Nanobody swaps against a Chitinophaga acyl carrier protein

The target is an acyl carrier protein from Chitinophaga, a member of a family of small helical proteins that carry growing acyl chains between enzymes. The binder is a 125-residue nanobody.

Target sequence: MKNPIESTVINAISNSIDVPESSITAERTLNDLGFNSILAVQLFSKLQTQLGVETAPEELFQMSTVGEIVDYFENKAK

Starting nanobody: EVQLLESGGGLVQPGGSLRLSCAASGRTISTYYIGWFRQAPGKGREFVATISGDGSETYYGDSVKGRFTISRDNSKNTAYLQMNSLRAEDTAVYYCAATDASTSPHFFAMFVDYWGQGTQVTVSS

Structure prediction before any mutation:
Amino acid sequence: MKNPIESTVINAISNSIDVPESSITAERTLNDLGFNSILAVQLFSKLQTQLGVETAPEELFQMSTVGEIVDYFENKAK
Amino acid sequence: EVQLLESGGGLVQPGGSLRLSCAASGRTISTYYIGWFRQAPGKGREFVATISGDGSETYYGDSVKGRFTISRDNSKNTAYLQMNSLRAEDTAVYYCAATDASTSPHFFAMFVDYWGQGTQVTVSS
Repeated sequence: MKNPIESTVINAISNSIDVPESSITAERTLNDLGFNSILAVQLFSKLQTQLGVETAPEELFQMSTVGEIVDYFENKAK
Repeated sequence: EVQLLESGGGLVQPGGSLRLSCAASGRTISTYYIGWFRQAPGKGREFVATISGDGSETYYGDSVKGRFTISRDNSKNTAYLQMNSLRAEDTAVYYCAATDASTSPHFFAMFVDYWGQGTQVTVSS
């Protein structure tokens, strides 16, 4: 059940922390996958560029899970 | 180890006010961001507010800007959320949260180190 945006987000997460894409499920958080805030800033910056969208910093406070991150970017790309 | 305990919740009429407290115990976390999230039944967790360790930076969710004010008193290891002009949609369990000072504040939700147990706020006529 992956779409182009979901695949892009999962691939970017996998590359950031060197884990298999299959281990990155919607329920996981960046924290439990091994991110820190520096890596999270880098991830979101990369995704903005790759997906051609602009993130609003105040919207980031809501997100904690991979699924929430995918949903966020799907809404931005529409 | 740190424990966060929320208090000050209750039943209030629309337009009313409440002040929530989040007392930290175990050790001093005066450098940590402290903040609040809320969760209504059947809904996801919503960011409410966070404040930096020294109180110089505050951030609010769009739905509460202008109505809620976050503050802290490091001498008491406690943060406060003043909630004014309460509405029915503010009804939720309010959770205190704390995260390391090195965390970018916009990623507060992603890197919470300590969660409180929650306090119920009900806004009903």

The site spans helical target residues, including S37, A40, V41, F44, P57 and L60, and loop residues F35, N36 and F61 to S64. Numbering is sequential along each chain, with no antibody scheme applied. Every structure and outcome here is computed, not observed in an experiment. Each trial makes swaps in the running best, initially the starting nanobody, and is compared with it.

1. What does P105->I/F107->V/A109->N do in the binder's CDR3 loop? Result: The variant underperforms in silico. It trades a rigid proline and an aromatic ring for branched side chains and adds a polar amide. Neither it nor the starting nanobody can be placed reliably on the target, so contacts cannot explain the difference. The starting design remains the running best.

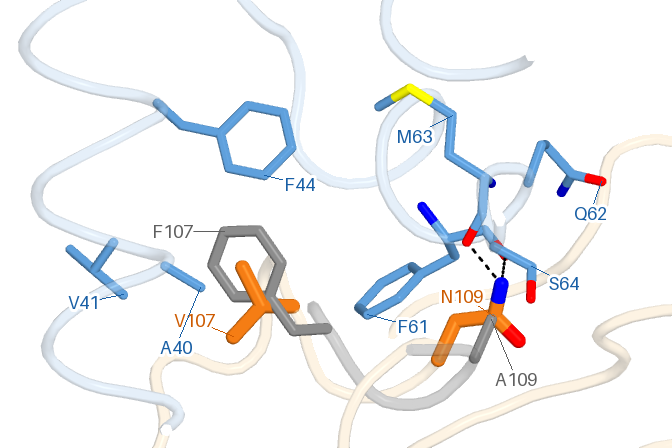
F107->V and A109->N near target A40, V41, F44 and F61 to S64, with old side chains gray, new ones orange and target residues blue. These views use one predicted model apiece and draw its polar contacts as dashes; the description keeps to bonds found in a majority of the models.

2. How does S104->F, also in CDR3, fare? Result: Predicted affinity increases, and this becomes the running best. With the small, polar serine there is no dependable binding mode. Now one emerges, in which binder F104 rests against target V41 and hydrogen-bonds through its backbone to target S37. Covering the nonpolar valine with a ring may help settle the loop.

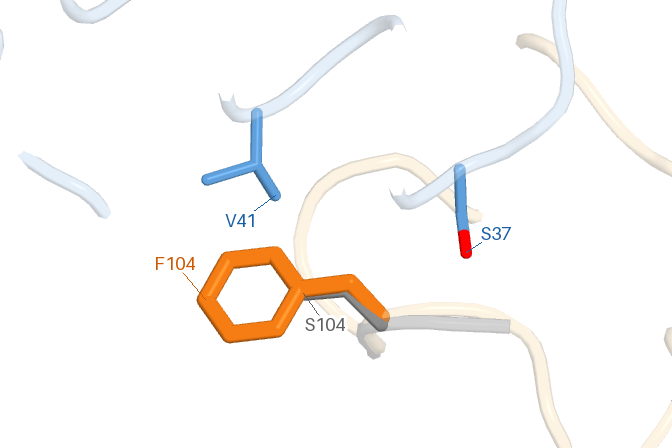
S104->F with target S37 and V41.

3. What comes of P105->S/F107->V/F108->Y, all in CDR3? Result: The predicted effect is strongly negative. Binder P105 and F108 only graze target F61 in the running best, whereas F107 lies across target A40, V41, F44 and L60. The variant has no reliable placement. Valine may be too short to cover that hydrophobic patch, though the other swaps could contribute.

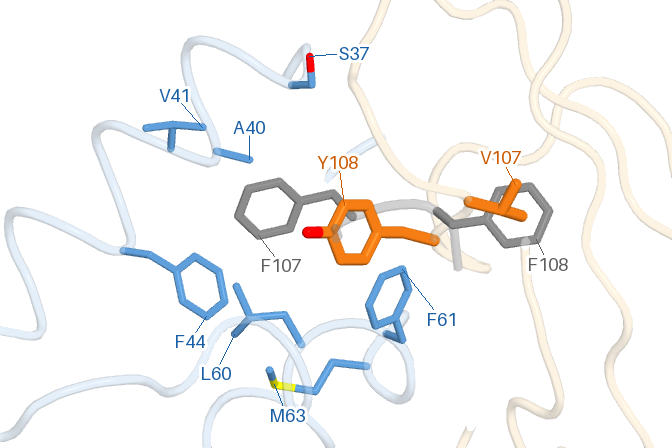
F107->V and F108->Y laid onto the earlier design's pose, with target A40, V41, F44, L60 and F61.

4. What about F104->G/P105->T/F107->L? Result: This scores far below the running best, and its position on the target becomes uncertain. Glycine removes the ring that meets target V41, and losing proline probably loosens the loop as well. Leucine keeps binder position 107 hydrophobic but lacks a broad, flat face. Any of these could be responsible.

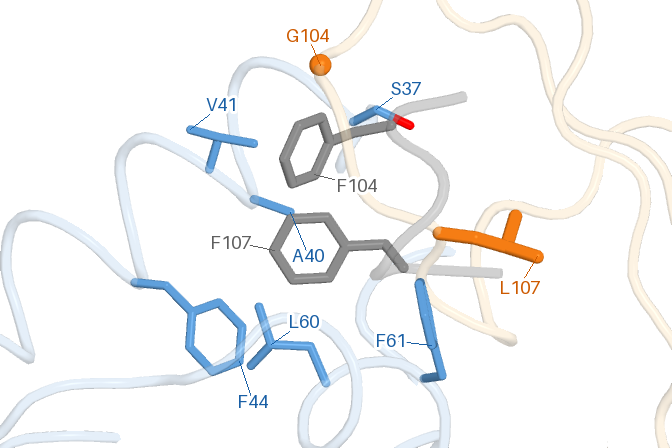
F107->L and F104->G with target S37, A40, V41, F44, L60 and F61.

5. What happens with F107->Q alone? Result: Predicted affinity decreases sharply. This single swap is enough to erase the well-defined binding mode, so the loss belongs to binder position 107. Phenylalanine covers target A40, V41, F44 and L60, whose side chains offer a glutamine amide no hydrogen-bonding partner. The ring looks like a hydrophobic anchor.

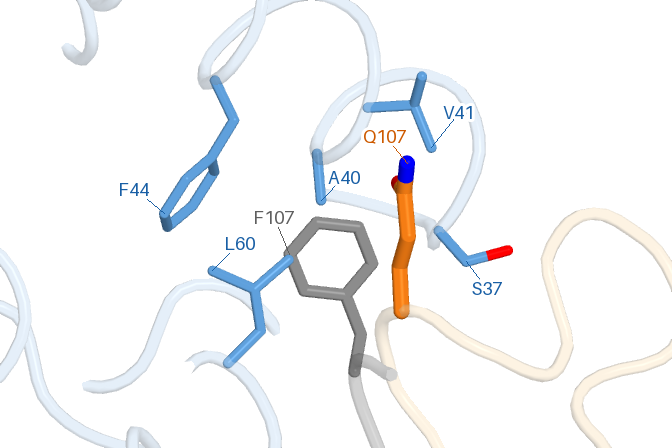
F107->Q laid onto the earlier design's pose, with target S37, A40, V41, F44 and L60.

6. How does T50->S in CDR2 combine with two CDR3 swaps, as T50->S/F107->D/F111->H? Result: The variant underperforms badly in silico and cannot be placed with confidence. Beforehand, binder T50 touches target F61, and binder F111 spreads over target N31, F35, N36, S37 and A40. A charge at the hydrophobic anchor, position 107, is a likely culprit, but the lost threonine methyl and more polar ring at 111 may also matter.

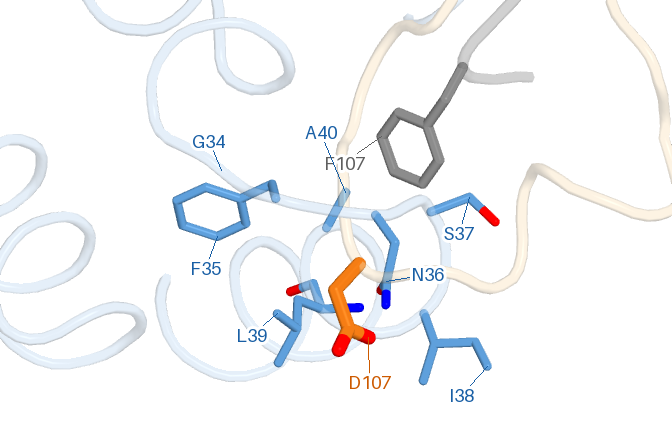
F107->D laid onto the earlier design's pose, with target G34 to A40.

7. What is the effect of H106->F in CDR3? Result: The predicted effect is positive, and the swap is carried forward. Like the histidine, phenylalanine meets target P57, L60 and F61 and keeps a backbone hydrogen bond with F61, but it also reaches target E58. Elsewhere, binder F37 and A109 gain contact with target Q62, and A109 forms a backbone bond with target F61. The benefit may lie in how the whole loop sits.

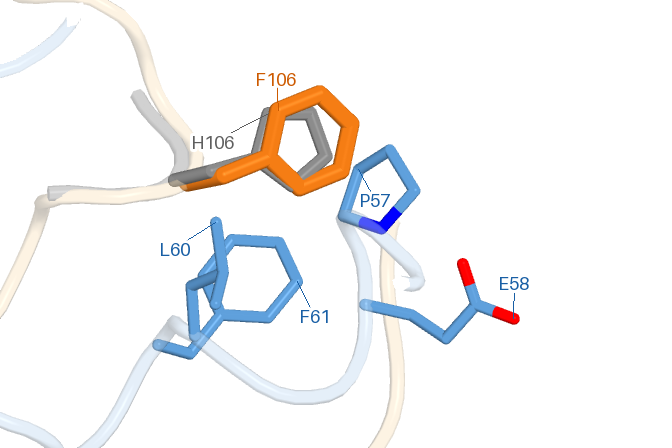
H106->F with target P57, E58, L60 and F61.

8. Where does Y59->F/F104->N/A109->V, spanning CDR2 and CDR3, lead? Result: Predicted affinity decreases steeply, and no trustworthy complex forms in the model. Binder Y59, which leans on target F61, loses its hydroxyl. Position 104 gives up its ring beside target V41, and position 109 grows bulkier beside target Q62. This trial alone cannot separate those changes.

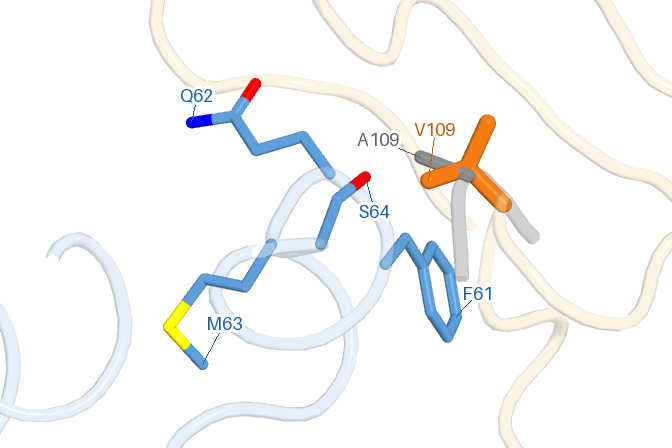
A109->V with target F61, Q62, M63 and S64.

9. And T99->Q/F104->N/A109->V, entirely within CDR3? Result: It outperforms the running best in silico and replaces it. The pose shifts. Binder N104 hydrogen-bonds to the backbone of target S37, while V109 keeps its backbone bond to target F61 and rests against both F61 and Q62. Binder K65 gains a salt bridge with target E58, although binder R45 loses its hydrogen bond to target S64 and F106 leaves target P57 and L60. Neither threonine nor glutamine at 99 makes steady contact. Since trial 8 shares two swaps, the contrast points to keeping Y59, adding Q99, or both.

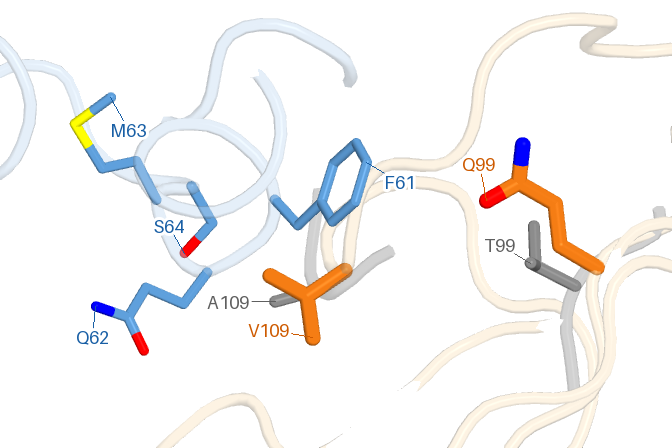
A109->V and T99->Q with target F61, Q62, M63 and S64.

10. What follows from T31->L/Y59->F/P105->I, one swap in each CDR? Result: The variant scores well below the running best, with no dependable placement. Binder T31 has no steady contact to lose, but Y59 lies against target P57 and F61, and P105 against target I38. Both variants carrying Y59->F fare poorly, which hints at a role for the hydroxyl without isolating it.

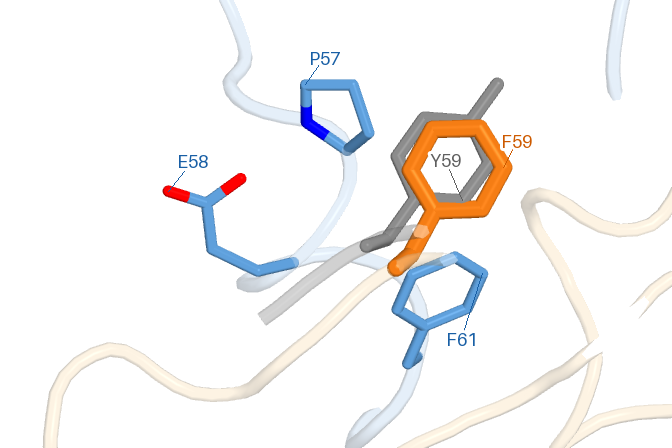
Y59->F with target P57, E58 and F61.

11. What does P105->I do by itself? Result: The predicted effect is large and negative. Proline sits against target I38, whereas isoleucine only brushes target F61. Binder N104 and F106 lose their hydrogen bonds to target S37, and F106 moves to target P57 and F61. Proline may hold the loop in a shape that suits this particular design. This swap could also account for trial 10.

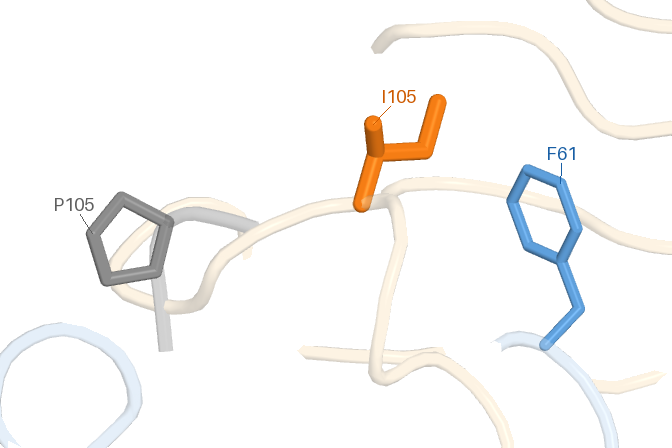
P105->I beside target F61, with the old binder laid onto the new pose.

12. How does N104->H/F106->Y/V109->I compare? Result: It underperforms by a wide margin in silico. Binder H104 still hydrogen-bonds to target S37, though no longer to its backbone, and I109 keeps the contacts of valine. The clearest change is at 106: phenylalanine touches target S37, I38 and V41 and makes a backbone bond to S37, but tyrosine retains only V41. That thinner contact may contribute.

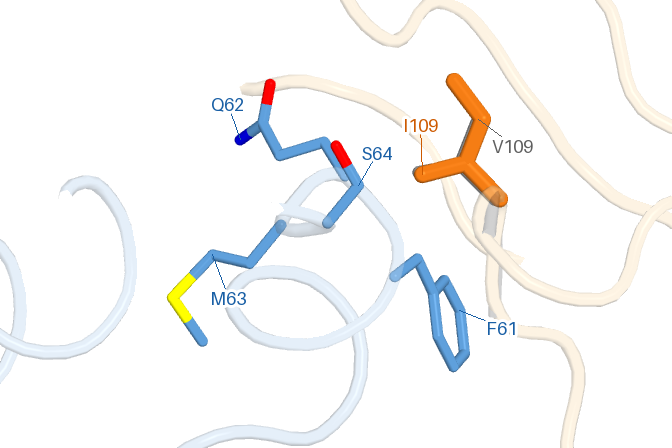
V109->I with target F61, Q62, M63 and S64.

13. What does F106->M/V109->L/F111->L bring? Result: Predicted affinity decreases greatly, and the binding mode is no longer well defined. All three binder positions stay hydrophobic, but their shapes change. The rings against target S37, I38 and V41 and against target N31 to S37 are gone, and a longer side chain faces target F61 and Q62. Hydrophobicity alone seems insufficient here.

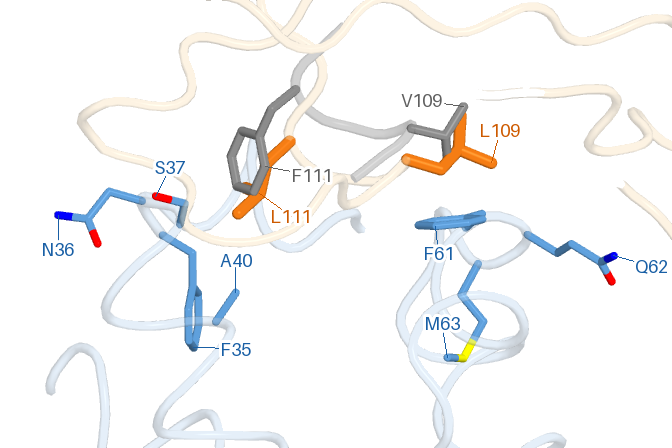
F111->L and V109->L with target F35, N36, S37, A40, F61, Q62 and M63.

14. How about F106->Y/F108->L/F111->Y? Result: This scores far below the running best and lacks a reliable placement. In the running best's shifted pose, binder F108 covers target S37, A40, V41, F44 and L60, the patch earlier held by F107. Leucine may fill it poorly, and the new hydroxyls at 106 and 111 may be hard to accommodate.

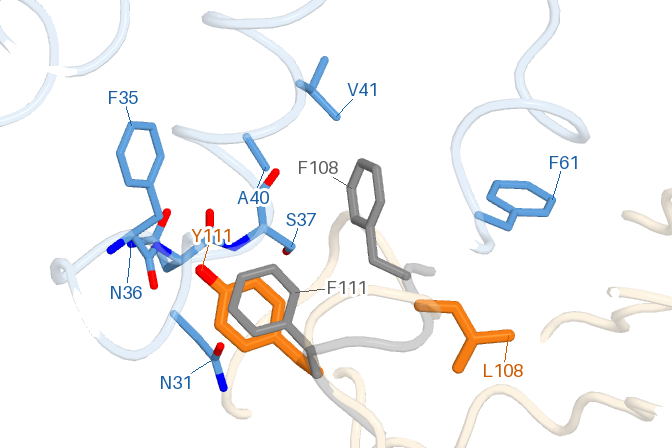
F111->Y and F108->L laid onto the earlier design's pose, with target N31, F35, N36, S37, A40, V41 and F61.

15. What happens when CDR1 and CDR3 change together in Y33->N/P105->I/D113->K? Result: The predicted effect is positive, giving a new running best. The pose shifts again. Binder R45 gains contact with target Q62, F106 with target P57, and N104 makes a backbone bond to target S37, while binder F47 lets go of target E58 and Q62. I105 leaves target I38 and only skims F61. Because P105->I alone is harmful, Y33->N, D113->K or both must change its context. Neither position makes steady contact before or after, so the mechanism is unclear.

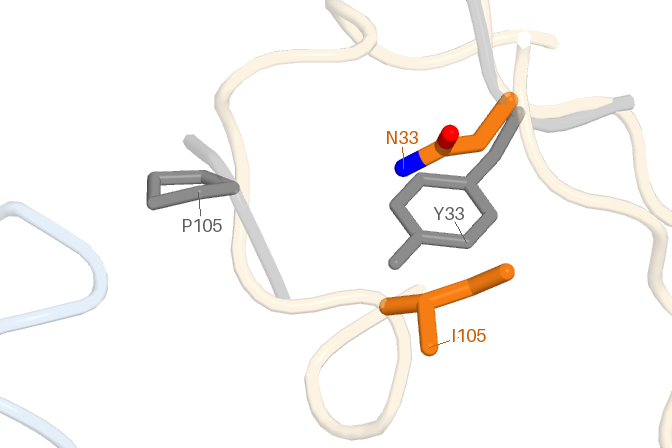
P105->I and Y33->N, with the old binder laid onto the new pose and no target residue close enough to draw.

16. What does returning to histidine with F106->H do? Result: Predicted affinity is essentially unchanged, and the running best keeps phenylalanine. Both rings lie against target P57 and F61, and both residues make the backbone bond with F61. The advantage of phenylalanine in trial 7 therefore seems to depend on the surrounding design.

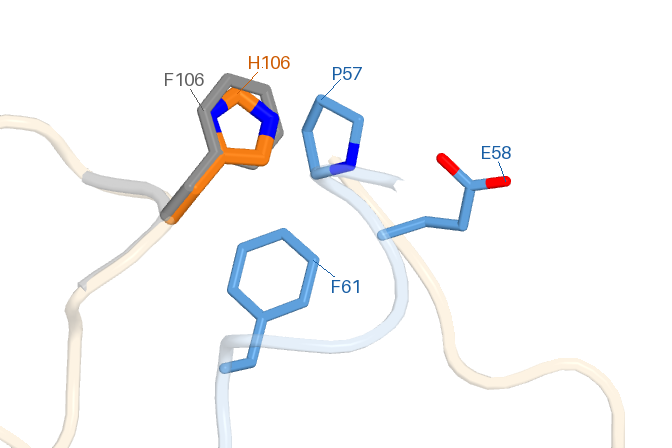
F106->H with target P57, E58 and F61.

17. What is the outcome of I105->N/F107->L/F111->Y? Result: The variant underperforms heavily in silico, and its placement is uncertain. Binder I105 has little contact to lose, but F107 is back on target A40, V41, F44 and L60, and F111 covers target N31, F35, N36, S37 and A40. Altering these rings is the likelier cause, though no swap is isolated.

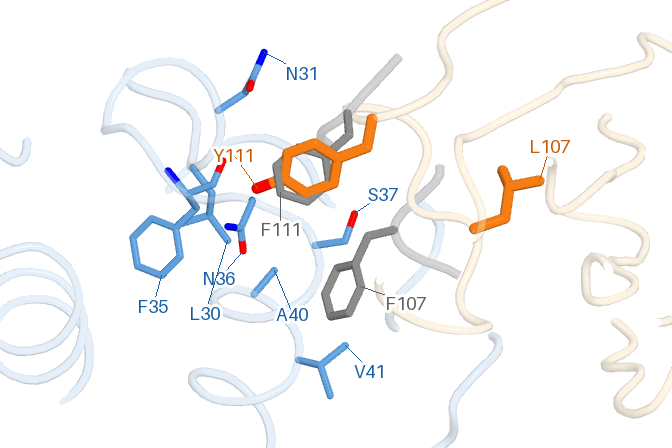
F111->Y and F107->L with target L30, N31, F35, N36, S37, A40 and V41.

The best design overall comes from trial 15. It carries Y33->N/T99->Q/S104->N/P105->I/H106->F/A109->V/D113->K, scores far above the starting nanobody and has a confidently predicted interface.

Final sequence: EVQLLESGGGLVQPGGSLRLSCAASGRTISTYNIGWFRQAPGKGREFVATISGDGSETYYGDSVKGRFTISRDNSKNTAYLQMNSLRAEDTAVYYCAAQDASTNIFFFVMFVKYWGQGTQVTVSS

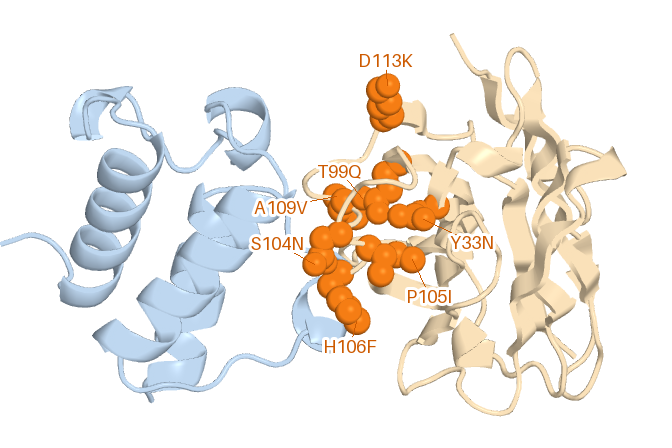
The final complex, with the target pale blue, the binder pale orange and side chains that differ from the start as orange spheres.

For this target, the predictions favor a hydrophobic CDR3 held by backbone hydrogen bonds. The firmest preference is for phenylalanine over target A40, V41, F44 and L60, supplied by binder F107 in the final design. Binder F111 covers target N31, F35 to S37 and A40, while M110, never varied, meets target L30, M63, S64 and I69.

Target F61 is the other focus. Binder F47, T50, Y59 and F106 surround it, and position 106 accepts phenylalanine or histidine in the final design. The backbones of binder 106 and 109 bond to target F61, and that of M110 to target M63. A compact valine suits 109, beside target Q62, which binder F37 and R45 also engage. Position 104 bonds to target S37 through its backbone, and both phenylalanine and asparagine appear there in improved designs.

The predictions argue against a polar side chain at 107. Smaller hydrophobic residues there, replacements for F108 or F111, tyrosine at 106 and Y59->F also appear only in poorer variants, though always alongside other swaps. Isoleucine at 105 is favored only together with the changes at 33 and 113, so even positions without steady target contact deserve attention.